Q: How does a nanobody grip a largely helical surface where greasy side chains lie among charged and polar ones? That is the problem at this site on the tRNA(fMet)-specific endonuclease VapC.

Target sequence: MYLVDTNVWLELLLLQERATEVRRFLQSVDADQLTMTEFALNSIGLITSKLRKEEVFEAFISDILEDSAVRRICLSAFDHAYQYVAAERNGLVLVSFDADFDKTDMKRKTPADLLESGFL

Starting nanobody: QVQLQESGGGLVQAGGSLRLSCAASGSISSLSITGWYRQAPGKQRELLASIIASVVPKYADSVKDRFTISRDNAKNTVYLQINSLKPEDTAVYYCNSEGLFKSAGGTDYWGQGTQVTVSS

Predicted structure:
């Protein structure tokens, strides 16, 4: 079970430098093993709207949340503490490109870490 | 299953333009990444451009100023506009569609290719 952070989704949705890495990770994992927070969902919606790429968010909602088994987690906290608490309380592996988690005792993984380490 | 059909290739003089089309039959995800590749004789296939939805294109640096990718979701068709053609652009041009998630039937579909020949 994996908690996928906002920046991992956005890397793919905006075809950024590591989009291929994200696609390989998603193709290696059954959708029912993937989770995201409602905070991450809201952040994706906000960012895609600010970039005037709302079609991407509409496709994300349709393909990932309505037609797949990707799970959502609702908590009251915000920022990195929110993602940390969500992962810890639910026994999830945090998947994130945000190295600021490394400044804490959080053991985040990148998609590349999971592909190379045989976790998948 | 998805089938892809390229069209719009042909013989053109240097400095000319062509518009390549990639029509998809069957249902593809809005988040599928559709791309254009080319392969010249004796060379490896190279990625030229990719698009997700109709609003997130990405280009190889070698073609960024001359090529434009677009997608018409209503027609289920992806286009590549290729301008200021040079003899070095002579190749077979292929379209590809890559699925987002793990699939029993595979995630990667290719067309048969369309020949572009640029005369000096």

A: It has to cover the nonpolar patches while giving the polar groups partners or leaving them in water. The structures and binding effects discussed here may be plausible, but all are computed and none is measured. Numbering is sequential along each chain, with no antibody scheme. Every edit is in the nanobody, and each variant is compared with the parent, the best design up to that point.

Q: The first variant combines p.Ser29Asp and p.Glu98Asp. Ser29 in CDR1 hydrogen-bonds to target Asp63, and Glu98 in CDR3 forms a salt bridge with target Arg23. What happens?

A: It ranks worse, and the model cannot place it with confidence. Asp29 may repel target Asp63, or the shorter Asp98 may fall short of Arg23, but the two effects cannot be separated.

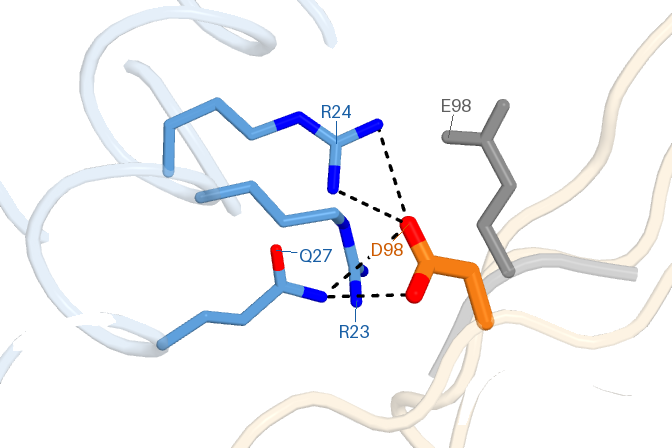
The p.Glu98Asp edit near target Arg23, Arg24 and Gln27, with the old side chain gray, the new one orange and target residues blue. The close-ups each come from a single predicted structure, whose polar contacts are dashed; the text goes by what most predictions agree on, which may be fewer bonds.

Q: What about p.Leu31Trp with p.Leu100Trp? Leu31 in CDR1 sits against target Leu13, Ala59, Phe60 and Asp63, and Leu100 in CDR3 touches target Leu12.

A: By the model, this pair is less likely to bind. No reliable arrangement emerges. Either large indole ring could crowd a space that accommodates leucine.

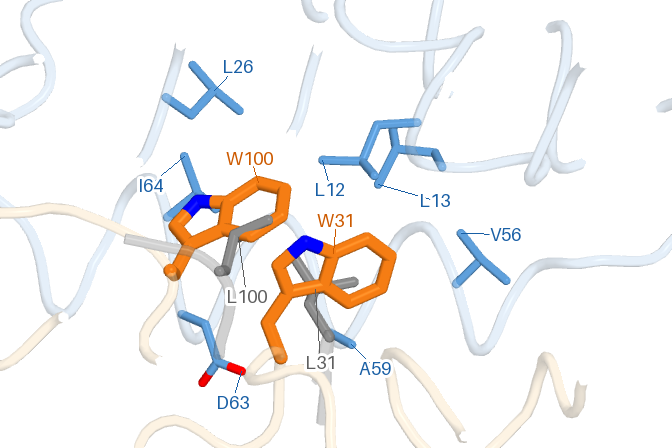
The p.Leu31Trp and p.Leu100Trp edits among target Leu12, Leu13, Ala59 and Asp63.

Q: And p.Leu31Tyr alone? Besides its packing, Leu31 makes a backbone hydrogen bond to target Asp63.

A: The variant is inferior by the score, and its placement is uncertain. A rigid ring tipped with a hydroxyl probably fits this mostly nonpolar spot less well than leucine does.

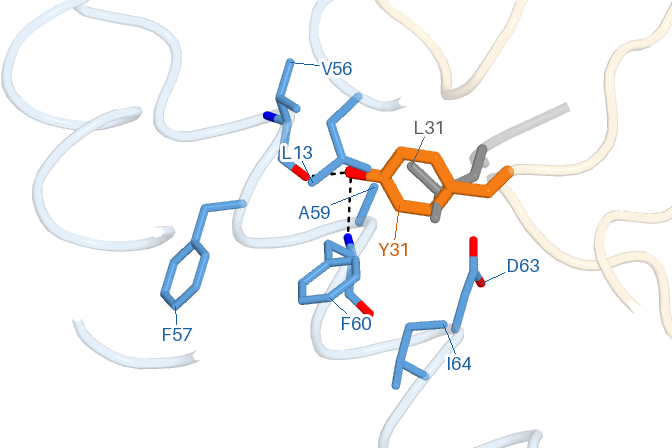
The p.Leu31Tyr edit beside target Leu13, Ala59, Phe60 and Asp63.

Q: In CDR2, Ile51 only grazes target Leu15. How does p.Ile51Ala fare?

A: It ranks worse, with no dependable model of the complex. So faint a contact hardly explains that; isoleucine may instead support the loop from within the nanobody.

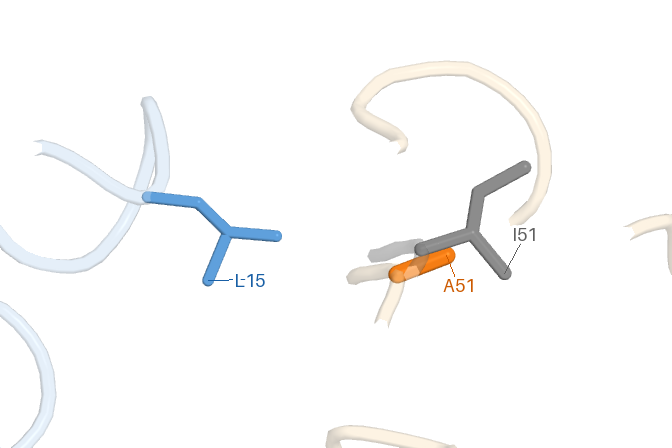
The p.Ile51Ala edit near target Leu15.

Q: Lys102 in CDR3 lies along target Gln27, Val29 and Asp30, forming a salt bridge with the aspartate. What does p.Lys102Pro do?

A: The model rates it less likely to bind and finds no convincing fit. Proline removes the charge, but it also restricts the backbone and lacks an amide hydrogen, so the loop's shape may be what suffers.

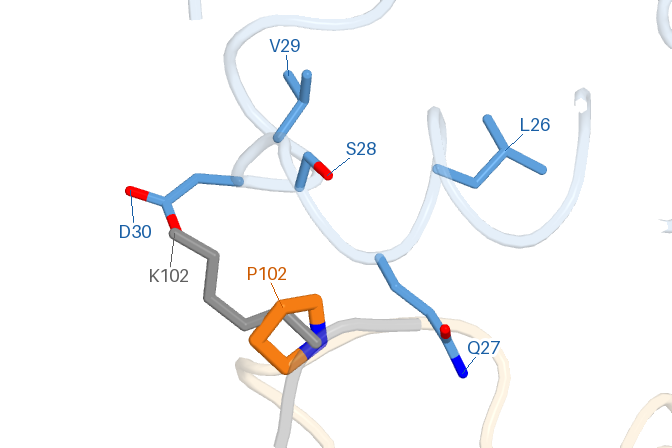
The p.Lys102Pro edit beside target Gln27, Val29 and Asp30.

Q: Ala53 in CDR2 rests on target Glu55. What comes of p.Ala53Gly?

A: The ranking worsens, and the binding geometry is left unresolved. Losing the methyl group may both remove a small contact and loosen the loop.

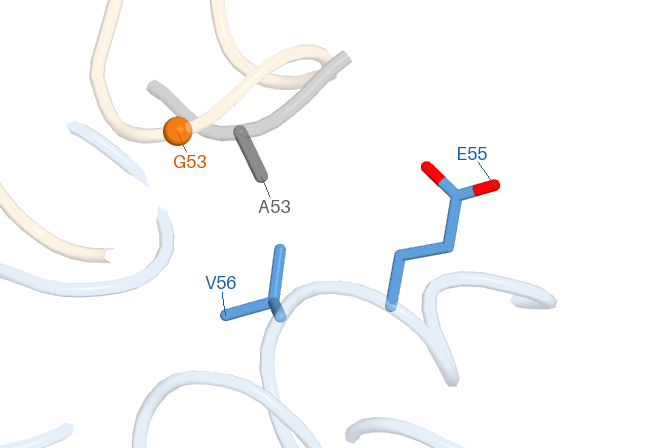
The p.Ala53Gly edit next to target Glu55 and Val56.

Q: How about p.Lys102Met, replacing the lysine that pairs with target Asp30?

A: It ranks about level, so the parent stays. Met102 only brushes target Gln27, while the nanobody's Phe101 picks up target Ala31. The salt bridge appears dispensable, which makes backbone restriction the likelier trouble with proline.

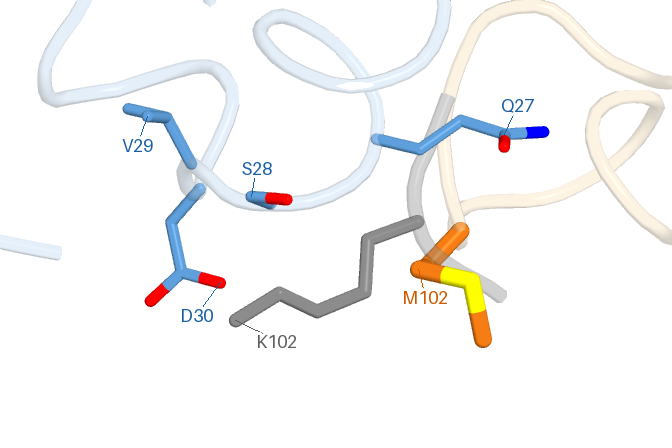
The p.Lys102Met edit near target Gln27, Val29 and Asp30.

Q: Gly99 in CDR3 hydrogen-bonds through its backbone to target Gln27. What is predicted for p.Gly99Glu?

A: The score is essentially unchanged, and the edit is not kept. The Glu99 backbone bonds to target Arg23 as well as Gln27. Elsewhere, nanobody Asp108 pairs with target Arg23 and Ala53 reaches target Val56, while Lys102 leaves target Val29. Added contacts need not bring a net gain.

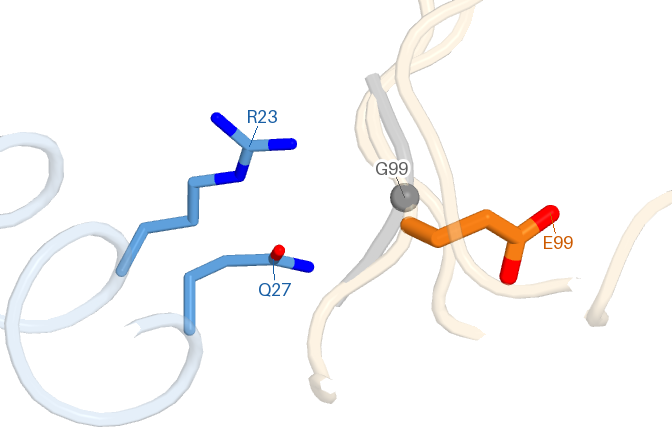
The p.Gly99Glu edit beside target Arg23 and Gln27.

Q: Lys58 in CDR2 leans on target Leu15. What follows from p.Lys58Arg?

A: The modelled interface improves, and this becomes the parent. Arg58 keeps the contact and hydrogen-bonds to the backbone of target Leu15 and Gln16. Its polar head may suit this loop better than lysine's does, though that does not show the new bonds are essential.

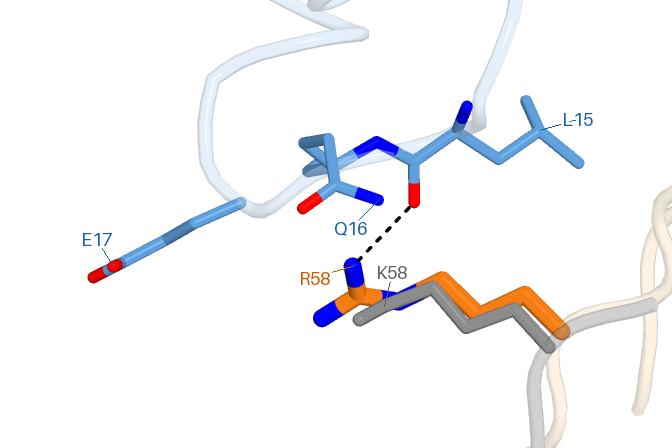
The p.Lys58Arg edit alongside target Leu15, Gln16 and Glu17.

Q: Ser50, also in CDR2, makes only glancing contact with target Leu15. And p.Ser50Gln?

A: It ranks better and is carried forward. Gln50 touches target Leu15 just as lightly, so the contacts do not explain the gain.

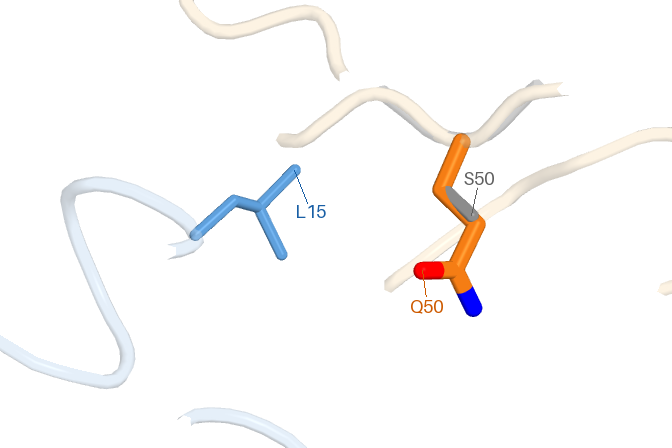
The p.Ser50Gln edit near target Leu15.

Q: In this parent, Leu31 nestles among target Leu13, Ala59, Phe60, Asp63 and Ile64. What does p.Leu31Trp do by itself?

A: The variant is far less likely to bind, by the model, which offers no trustworthy complex. With tyrosine also unfavorable, the inference is that this space does not take large aromatic rings.

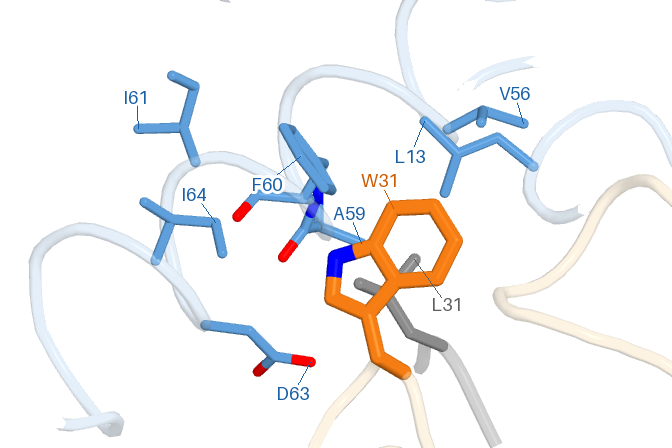
The p.Leu31Trp edit among target Leu13, Ala59, Phe60, Asp63 and Ile64.

Q: Leu100 touches target Leu12, and its backbone now bonds to target Gln27. What about p.Leu100Arg?

A: It is greatly inferior by the score, and its position on the target is uncertain. Burying a charged group among the target's leucines would probably cost hydration with nothing to compensate.

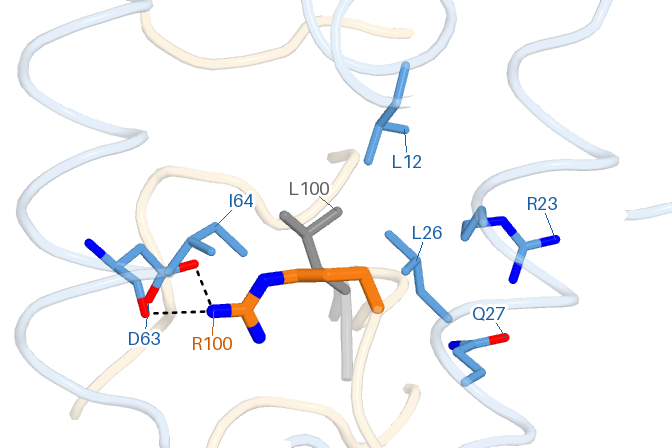
The p.Leu100Arg edit near target Leu12, Leu26 and Gln27.

Q: Ser30 in CDR1 now just skims target Ala59 and Asp63. How does p.Ser30Arg compare?

A: By the model it is more likely to bind, and it takes over as parent. Arg30 settles against target Ala59, and the nanobody's Lys102 gains target Ser28. A side chain larger than serine may suit this edge. Acidic target residues lie nearby, but no salt bridge to Arg30 appears, so charge cannot be credited.

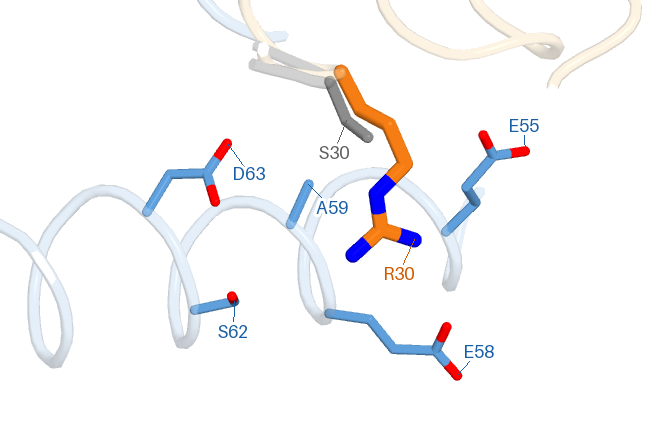
The p.Ser30Arg edit near target Glu55, Glu58, Ala59 and Asp63.

Q: What does p.Leu100Met make of leucine's contacts with target Leu12 and Gln27?

A: This variant is superior by the score, so methionine stays. Met100 keeps both and extends to target Leu13 and Leu26. Nanobody Phe101 gains target Trp9, while Lys102 loses target Ser28. A flexible, uncharged chain plausibly fits between these leucines in a way that arginine cannot.

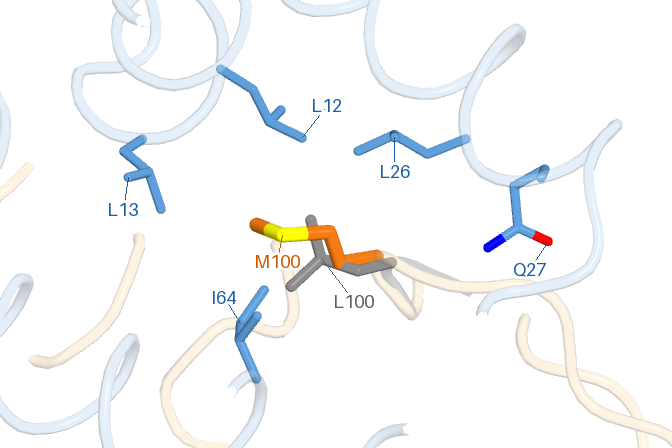
The p.Leu100Met edit among target Leu12, Leu13, Leu26 and Gln27.

Q: Take p.Thr34Met together with p.Phe101Leu. Thr34 in CDR1 has no consistent contact with the target. Phe101 in CDR3 lies against target Trp9, Leu26, Leu34, Ile64 and Val70, with a backbone bond to Gln27.

A: The pair ranks better, and both edits enter the parent. Met34 makes no consistent contact either, and Leu101 retains only target Leu26, Ile64 and the Gln27 bond. Nanobody Val55 also loses target Glu55, and Met100 loses target Leu26. The contacts do not account for the improvement, and neither edit can be given the credit alone.

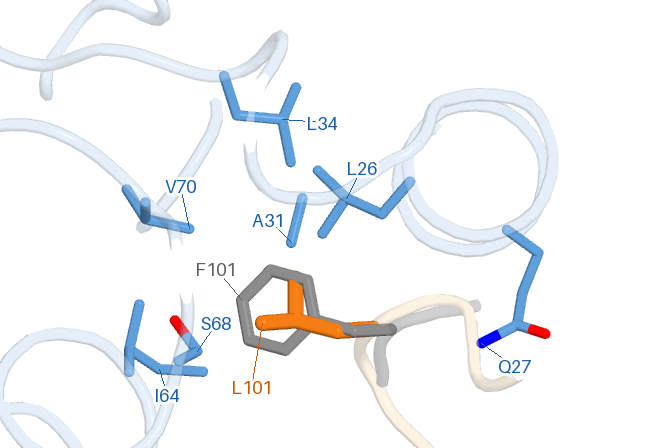
The p.Phe101Leu edit near target Leu26, Gln27, Leu34, Ile64 and Val70.

Q: Arg30 rests on target Ala59. What happens with p.Arg30Asn?

A: The ranking holds about steady, and arginine is retained. Asn30 lightly touches target Ala59 and Asp63, while nanobody Leu31 regains contact with that aspartate. Neither a positive charge nor a long chain seems necessary here.

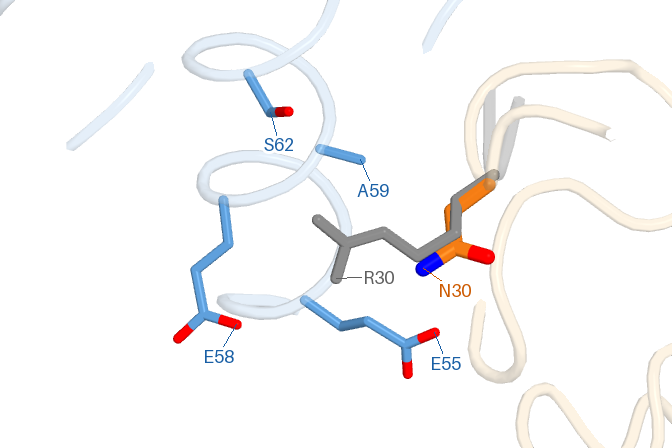
The p.Arg30Asn edit near target Glu55, Glu58, Ala59 and Ser62.

Q: Arg58 lies on target Leu15 and bonds to the backbone of target Gln16. And p.Arg58Asn?

A: Binding is about equally likely, by the model, and the parent stands. Asn58 keeps the Leu15 contact without the hydrogen bond. That bond therefore looks optional, and the contacts do not fully explain arginine's advantage over lysine.

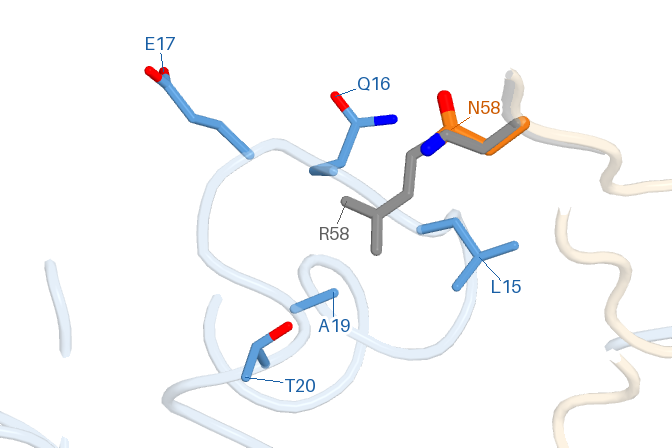
The p.Arg58Asn edit beside target Leu15, Gln16 and Glu17.

Q: Consider p.Arg30Met with p.Leu101Asn. Arg30 contacts target Ala59, while Leu101 sits against target Leu26 and Ile64 and bonds to Gln27 through its backbone.

A: The modelled interface deteriorates sharply. Met30 lies against target Glu55 and Ala59, but Asn101 only grazes target Leu26, Gln27, Ala31 and Leu34. Nanobody Met100 loses target Leu13 and Thr107 loses its hydrogen bond to target Gln27, although Glu98 regains its salt bridge with target Arg23. A polar amide in a greasy hollow is the likelier cause, but the edits are not tested apart.

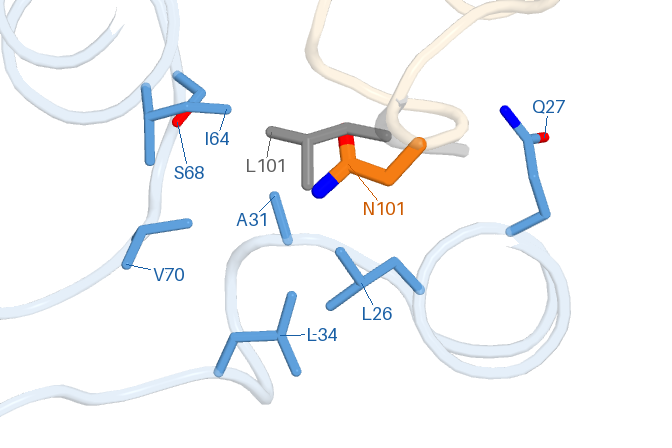
The p.Leu101Asn edit near target Leu26, Gln27, Ala31, Leu34 and Ile64.

Q: Leu31 is in contact with target Leu13, Ala59, Phe60 and Ile64. What is the outcome of p.Leu31Pro?

A: It ranks worse. Pro31 touches only target Ala59 and Asp63, and a restored salt bridge between nanobody Glu98 and target Arg23 does not make up the difference. Proline probably lacks the reach to fill this space, where the aromatic rings seem too bulky.

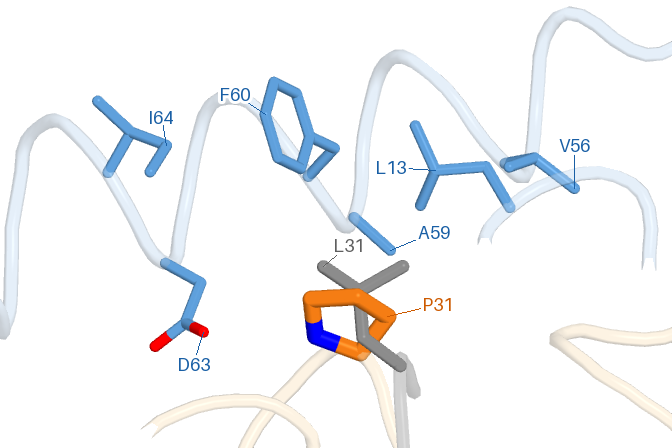
The p.Leu31Pro edit among target Leu13, Ala59, Phe60, Asp63 and Ile64.

Q: Which design comes out best overall?

A: The one carrying p.Ser30Arg, p.Thr34Met, p.Ser50Gln, p.Lys58Arg, p.Leu100Met and p.Phe101Leu. It ranks far better than the start, and its interface is predicted with confidence.

Final nanobody: QVQLQESGGGLVQAGGSLRLSCAASGSISRLSIMGWYRQAPGKQRELLAQIIASVVPRYADSVKDRFTISRDNAKNTVYLQINSLKPEDTAVYYCNSEGMLKSAGGTDYWGQGTQVTVSS

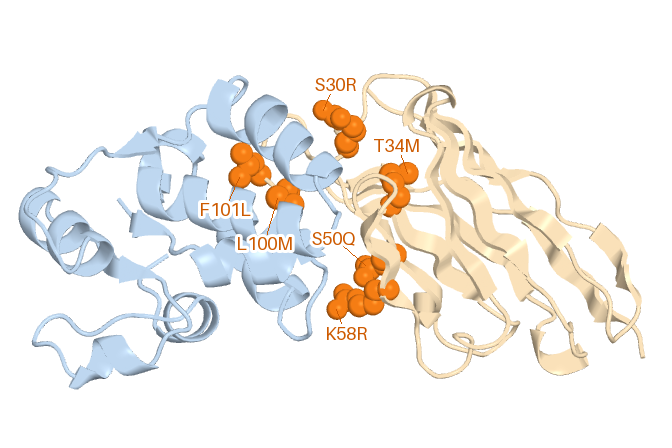
The whole final complex, with the target pale blue, the nanobody pale orange and the side chains that differ from the start as orange spheres.

Q: What does this target want from a binder?

A: The predictions favor a nonpolar core of moderately sized side chains. That means leucine at nanobody position 31, against target Leu13, Ala59, Phe60 and Ile64, and methionine at 100, against target Leu12 and Leu13. Position 101 appears to need a hydrophobic residue facing target Leu26 and Ile64, though leucine there is supported only together with Met34. Nanobody Ile33, Ile52 and Val56 add cover over target Leu15.

Polar contacts surround this core in the final model. Nanobody Ser29 bonds to target Asp63, Ser54 and framework Asn73 bond to target Glu55, and the CDR3 backbone bonds to target Arg23 and Gln27. Nanobody positions 30 and 58 take arginine or asparagine about equally, and 102 takes lysine or methionine, so those charges seem optional. Gln50 is favored without an evident reason.

The predictions disfavor large aromatics or proline at nanobody position 31, arginine at 100, proline at 102, and trimming Ile51 or Ala53. From paired edits, and so less certainly, they also caution against asparagine at 101 and aspartates at 29 and 98.